User: A histidine in an acidic loop marks this site on a Nudix hydrolase domain-containing protein from Propionibacteriales.

Target: MPRIAVVLLVDRRGHVLLQHRDEHAPRAADQWGLVGGHVEPGEDWDAAVVRELHEETGVRADLELWRGEEFSYRDGHTGDYRVYAGAVDLTDDDIVLGEGRAIVFVEPDRARTLDLAESAAHFLPRFLDGDTYRRLAGPAAPAASAASAGATGATA

Starting minibinder: ERPFTPEEIARVYKLRRALAKAFEPEERREAKRLNLEMYERGLDPNDVYRRLAERLSGPPTAEQKRELIRLLIERMREAIAEHRRRFGQ

This is the structural model for those sequences.
């Protein structure tokens, strides 16, 4: 069963980072999904989500585990998911676009209406309705930055 | 534009990620703007990347990346300008 680490970033407006896949994506073509990917052999989930987030968007952020779940796709395939969340002080302009049509922060009511990939359609509404989202979107939420993750980014 | 084979799109995605890491800040902003504008016009930026990938026999060197980034921006601008001429503003 593949191990999959994905991320739900919340900006200061309470908008959530989503990726719009292009028409050539091997799964969920033209649909909206969560940033993340497979955990590699010998890699742990925390390392995988940090690596995937940075590779796809240039973002480094403080992440917390929100949910672990064995998810079943409509076709009967399963994935062992870990979904991380974090609050960021970023805008769309801070996001590096590595592939696809767009990676942008989306307002929650609009996000619910998008053509979501199966896993995003499952996790995103549950996240938006929960206490973790309310805390991360609240006025006291900690802030993090992309590419400018302080002095640690300067040594690379 | 001809359909992508799975091998072609995989090469395109690999090239996209490689060039994205090599952008200077101004190049990143411009490439992202052009990418969005192409999609808004019904144009596929992956067609531009496919043509650039065809110039390579293996992973691009640092010098090749600099040249490919210049070509990318030039070709995306050309595609948009041609579309604008055919269909107006």
């Amino acid at each position: 069963m593949p191990r999959i680490a994905v991320v739900l970033l919340v900006d200061r407006r309470g908008h959530v980072l989503l990726q719009h896949r292009d028409e050539h994506a091997p799964r969920a073509a033209d649909q909206w999904g969560l940033v993340g990917g497979h955990v590699e052999p010998g890699e742990d989930w925390d390392a995988a989500v940090v690596r995937e987030l940075h590779e796809e968007t240039g973002v480094r952020a403080d992440l917390e585990l929100w949910r672990g779940e064995e998810f079943s796709y409509r076709d009967g395939h399963t994935g062992d998911y870990r979904v991380y969340a974090g609050a960021v002080d970023l805008t769309d302009d801070d996001i590096v676009l590595g592939e696809g049509r767009a990676i942008v922060f989306v307002e929650p009511d609009r996000a619910r209406t998008l053509d979501l990939a199966e896993s995003a359609a499952h996790f995103l509404p549950r996240f938006l309705d929960g206490d973790t989202y309310r805390r991360l979107a609240g006025p006291a939420a900690p802030a993090a930055s992309a590419a400018s993750a302080g002095a640690t980014g300067a040594t690379a | 534009e001809r359909p992508f084979t799975p091998e072609e799109i995989a090469r395109v995605y690999k090239l996209r990620r490689a060039l994205a890491k090599a952008f200077e800040p101004e190049e990143r902003r411009e490439a992202k703007r052009l990418n969005l504008e192409m999609y808004e016009r019904g144009l596929d930026p992956n067609d531009v990347y496919r043509r650039l990938a065809e110039r390579l026999s293996g992973p691009p060197t640092a010098e090749q990346k600099r040249e490919l980034i210049r070509l990318l921006i030039e070709r995306m601008r050309e595609a948009i300008a041609e579309h604008r001429r055919r269909f107006g503003q």

How do they meet?

Reply: That histidine is the target's His24, surrounded by binder Phe4, Ile9, Asp44 and Asn46. The binder's first helix also reaches target Asp22, Glu55 and Glu99, while its second follows the target from Asp92 to Arg101. All structures and outcomes here are computed predictions, with no binding measured.

User: What does N35L/N46Q do to the binder?

Reply: Predicted affinity is far lower. In the starting design, binder Asn35 hydrogen-bonds to the backbone of target Arg101, and Asn46 to target Asp22. Leucine's side chain cannot hydrogen-bond and glutamine may be too long, but the variant has no reliable placement to show which matters.

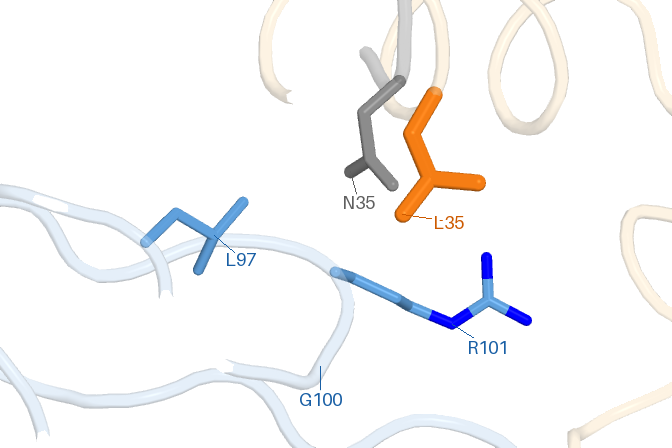
N35L laid onto the earlier pose near Leu97, Gly100 and Arg101, with the old side chain gray, the new one orange and target residues blue. Here and below, any dashes link polar atoms that lie close in one sampled model; only those that persist from model to model count as bonds in the text.

User: And A20K/Y39K?

Reply: This pair is predicted to be strongly deleterious, leaving the binder's position uncertain. Binder Ala20 grazes target Val96 to Gly98, and Tyr39 rests against target Asp22 and Arg101. Lysine may crowd the first spot or poorly replace the ring at the second.

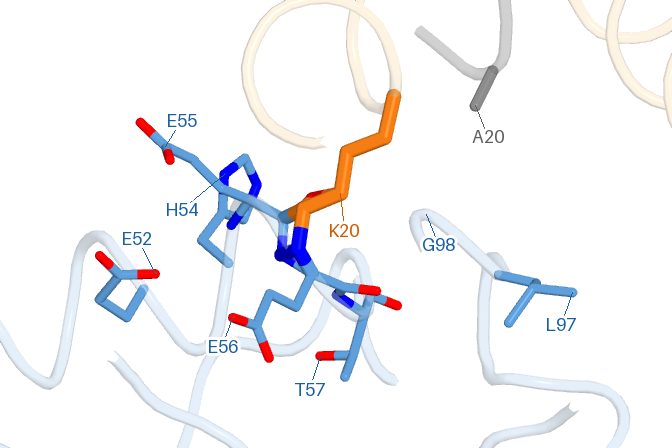
A20K with target Glu55, Leu97 and Gly98.

User: What about I9S, in helix 1?

Reply: Computed binding goes down sharply, and no dependable complex emerges. Binder Ile9 offers target His24 a nonpolar surface that small, polar serine probably cannot supply.

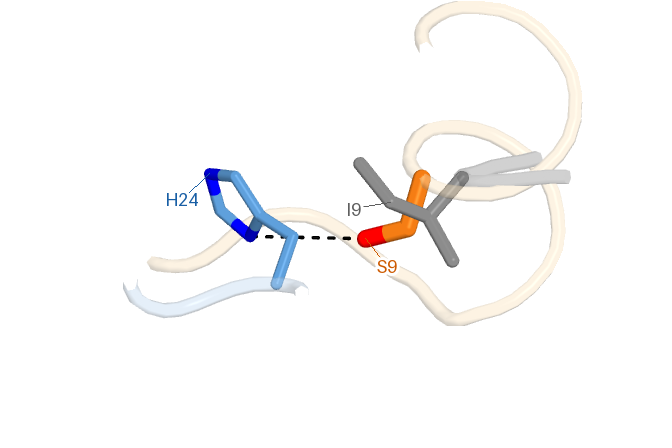
I9S beside target His24.

User: How does K32F, in helix 2, fare?

Reply: It underperforms badly in silico. Binder Lys32 hydrogen-bonds to the backbone of target Asp92 and Ile95 and lies against Leu97. Phenylalanine touches target Val104 instead, which apparently cannot compensate for losing the amine.

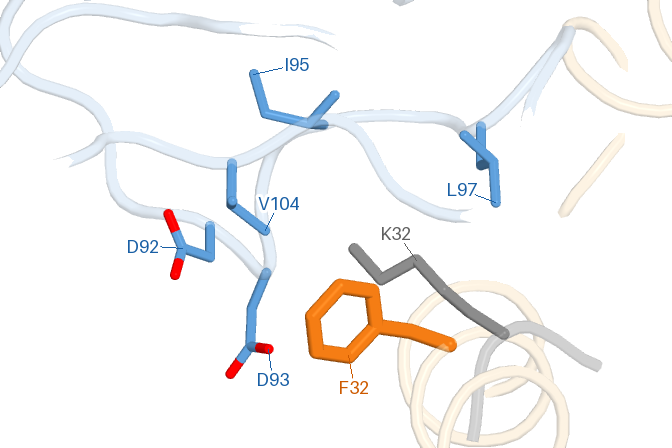
K32F with target Asp92, Ile95, Leu97 and Val104.

User: And I9L/K32H?

Reply: The design is predicted to weaken binding greatly, and its placement is unreliable. Leucine may fit target His24 differently, and histidine may lack lysine's reach to the target backbone, but their effects cannot be separated.

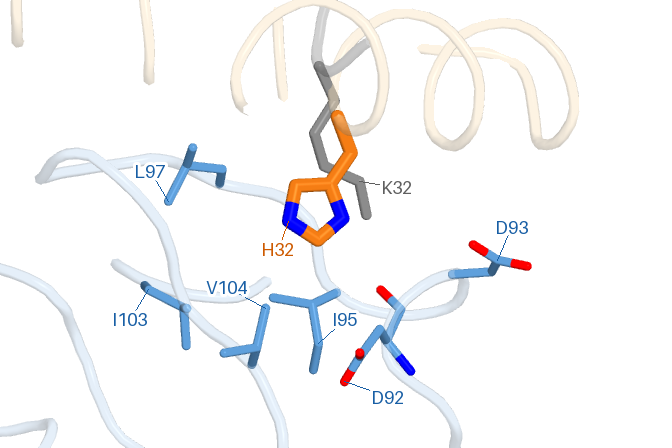
K32H with target Asp92, Ile95 and Leu97.

User: What happens with F4L, in the binder's opening loop?

Reply: Predicted affinity is much lower than for the starting design, still the running best. Leucine touches target His24 as phenylalanine does, so the contacts don't explain the drop. An aromatic ring may simply suit histidine better.

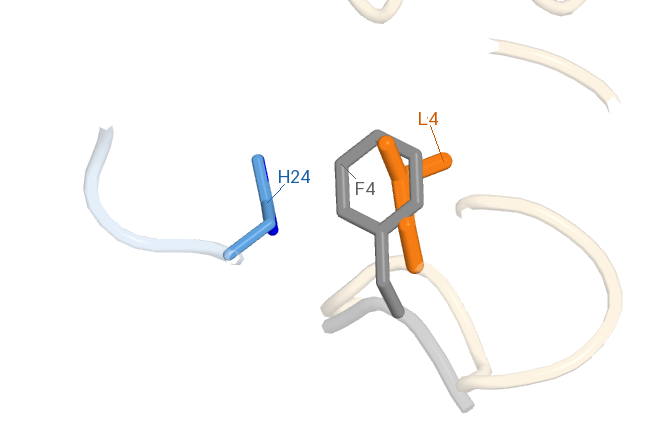
F4L beside target His24.

User: What about D47I, in helix 3?

Reply: It is predicted to be beneficial and becomes the running best. Neither aspartate nor isoleucine keeps in contact with the target here, so the gain has no direct explanation at the interface.

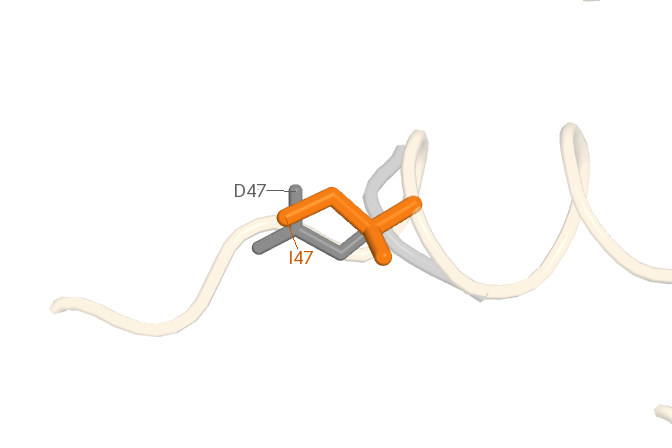
D47I, with no target residue close enough to draw.

User: And R17E, in helix 1?

Reply: Computed binding goes down steeply against the D47I design. There, binder Arg17 forms salt bridges with target Glu55, Glu56 and Glu99. Glutamate loses them and puts a negative charge near Glu55, probably turning attraction into repulsion.

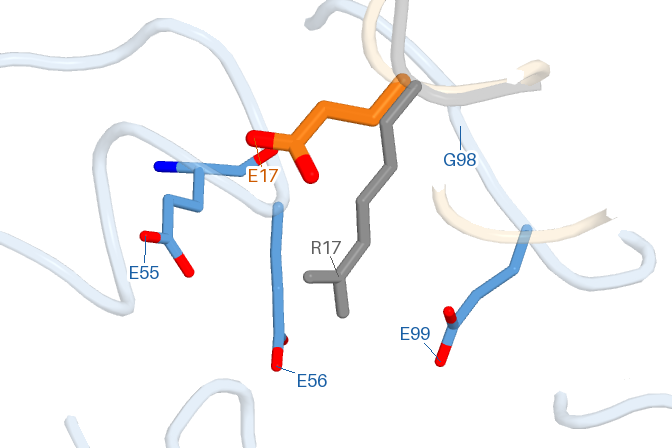
R17E with target Glu55, Glu56 and Glu99.

User: How about N35E/N46A?

Reply: This design is predicted to be highly deleterious. Binder Asn35 loses its hydrogen bonds to the backbone of target Gly100 and Arg101, with glutamate only brushing Leu97. Ala46 cannot bond to target Asp22 and scarcely reaches His24. Binder Arg17 also loses its bridge to target Glu55. Either swap could be responsible.

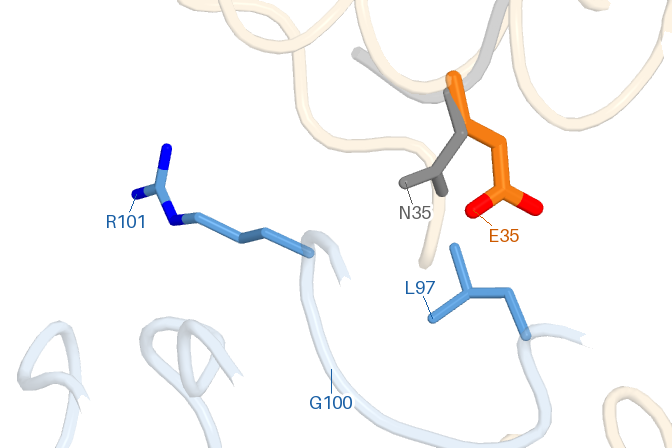
N35E with target Leu97, Gly100 and Arg101.

User: What does K21F/E54A do?

Reply: It outperforms the running best in silico, so both swaps carry forward with D47I. In helix 1, binder Lys21 only skims the target, whereas Phe21 settles against its His54, Glu55, Gly58 and Val96. Binder Arg16 also trades a bond to target Gly98 for a salt bridge with Asp22. The ring's fit plausibly helps, though E54A, in helix 3 and without lasting target contact, may contribute.

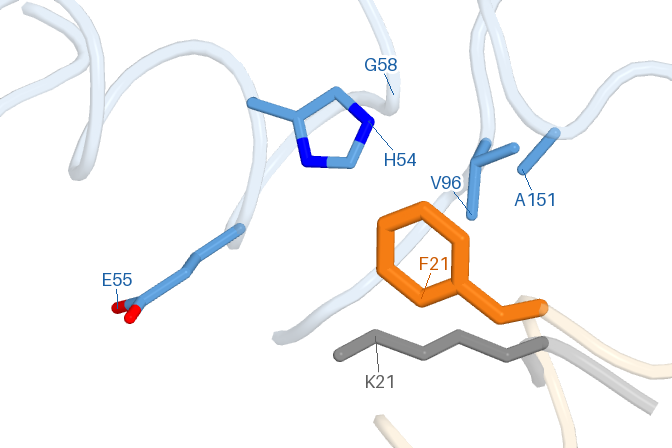
K21F with target His54, Glu55, Gly58 and Val96.

User: And F21P?

Reply: Predicted affinity is far lower. Proline still meets target His54 and Glu55 but misses Gly58 and Val96, and binder Tyr39 loses its hold on target Asp22. Besides covering less surface, proline may distort helix 1.

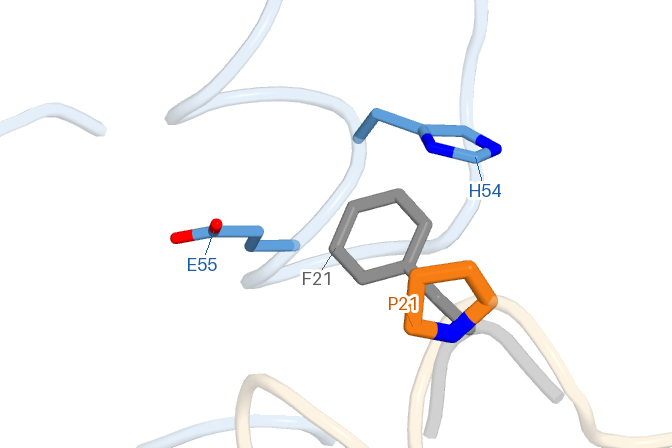
F21P near target His54 and Glu55, with the old binder laid onto the new pose.

User: What about R28K/A53L?

Reply: The pair is predicted to strengthen binding and joins the running best. In helix 2, binder Lys28 keeps arginine's hydrogen bond to the target's Asp93 backbone and its contact with Val96. Leu53, in helix 3, has no persistent target partner. Binder Arg16 switches from target Asp22 back to Gly98, and Tyr39 gains contact with target Gly100, but neither swap clearly explains the improvement.

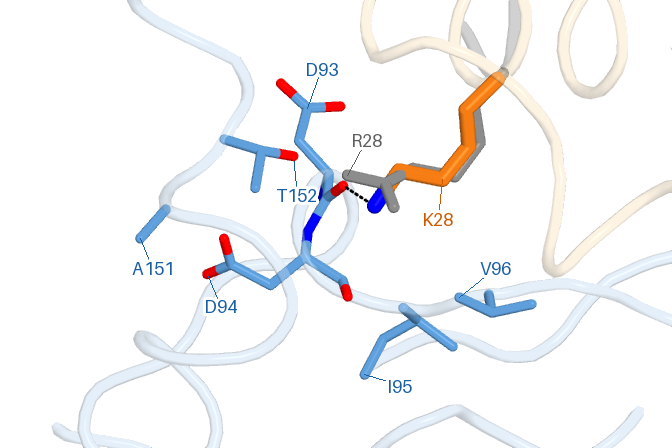
R28K with target Asp93, Ile95 and Val96.

User: How does Y13T/K32W compare?

Reply: It underperforms by a wide margin in silico. Binder Tyr13, in helix 1, hydrogen-bonds to target Asp22 and the Ala25 backbone while touching His24 and Glu99; threonine merely grazes Gly98 and Glu99. Trp32 retains contact with target Leu97 but loses lysine's backbone bonds. Both losses may matter.

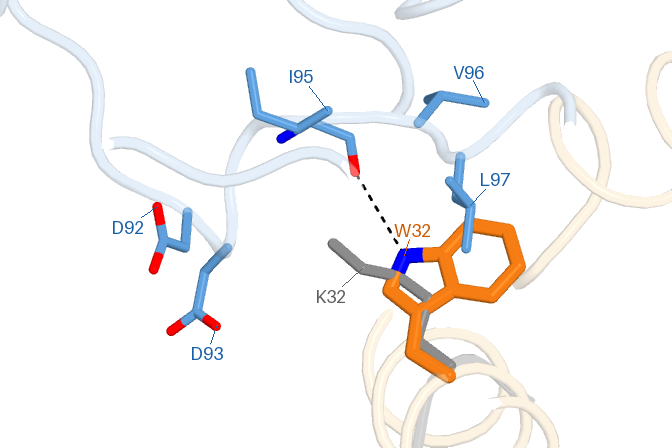
K32W with target Asp92, Ile95 and Leu97.

User: And F4R/F21L?

Reply: Computed binding goes down a long way. Binder Arg4 lets go of target His24, and Leu21 keeps only target His54 from phenylalanine's patch. Losing either ring could account for the drop, which comes despite new contacts from binder Arg17.

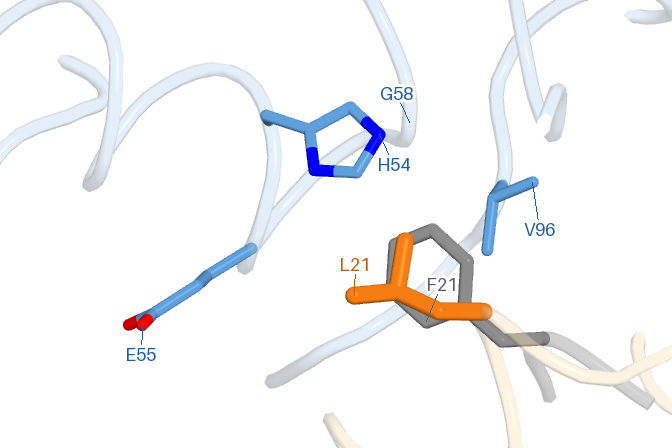
F21L with target His54, Glu55, Gly58 and Val96.

User: What happens with Y13W/D44I?

Reply: It is predicted to weaken binding severely, with no trustworthy arrangement of the complex. Tryptophan is bulkier than binder Tyr13 and lacks its hydroxyl. Replacing Asp44, in a binder loop, removes a like charge near target Glu23 but also a hydrogen-bond partner for His24. The lost polar groups may be the cause.

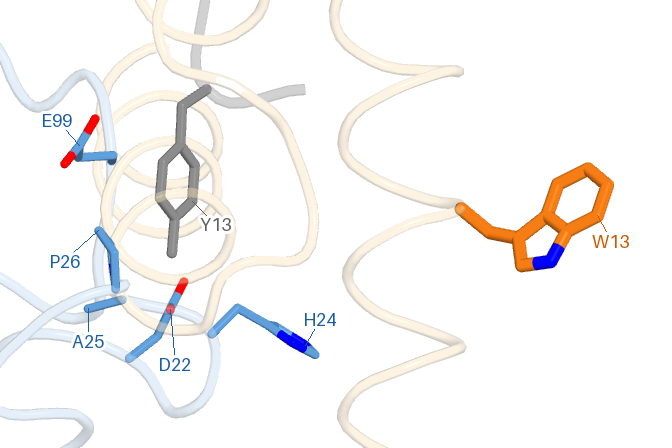
Y13W laid onto the earlier pose, with target Asp22, His24, Ala25 and Glu99.

User: And F4R/F21M?

Reply: Predicted affinity is much lower. Binder Arg4 hardly reaches target His24, while Met21 keeps target Gly58 and Val96 but loses His54 and Glu55. Like leucine, methionine covers only part of the patch, but both designs include F4R, so position 21 cannot take the blame alone.

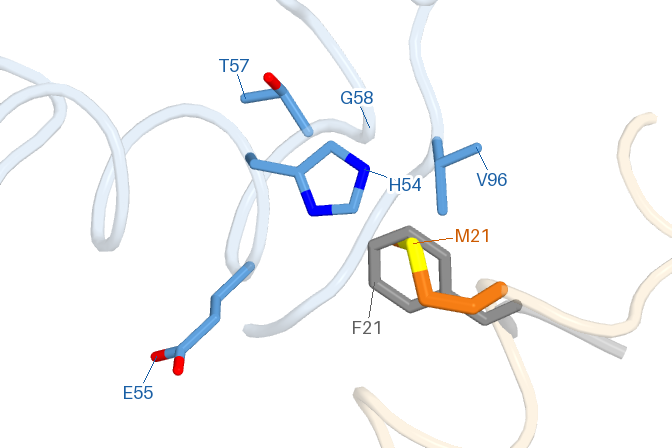
F21M with target His54, Glu55, Gly58 and Val96.

User: Which design is best overall, and what does this target want?

Reply: The best carries K21F/R28K/D47I/A53L/E54A, with far higher predicted affinity than the start and a confidently modelled interface.

Final sequence: ERPFTPEEIARVYKLRRALAFAFEPEEKREAKRLNLEMYERGLDPNIVYRRLLARLSGPPTAEQKRELIRLLIERMREAIAEHRRRFGQ

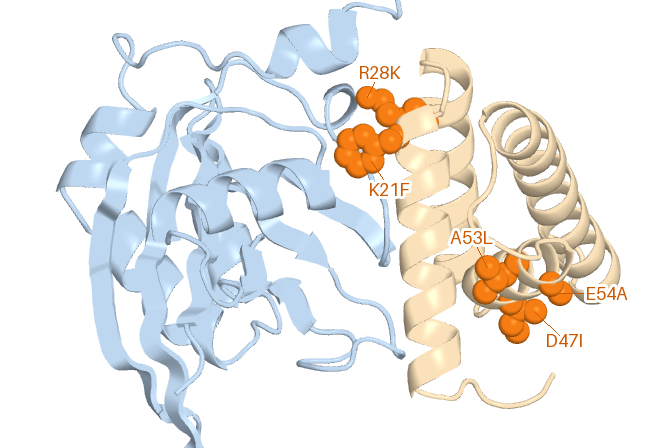
The final complex, with the target pale blue, the binder pale orange and side chains that differ from the start as orange spheres.

The predictions favor surrounding target His24 with aromatic Phe4 and branched Ile9, while binder Tyr13, Tyr39 and Asn46 hydrogen-bond to target Asp22. They favor a positive Arg17 among the target's glutamates and a broad ring at binder position 21, spanning target His54 and Val96. Along the target backbone from Asp92 to Arg101, the best design offers hydrogen-bonding side chains: Arg16, Lys28, Lys32 and Asn35. In helix 3, Ile47 is favored, and possibly Leu53 and Ala54, for reasons the contacts leave open.

Single swaps argue against leucine at binder position 4, serine at 9, negative charge at 17, proline at 21 and phenylalanine at 32. The predicted case for preserving Tyr13, Asn35, Tyr39 and Asn46 is less certain, because it rests on paired swaps.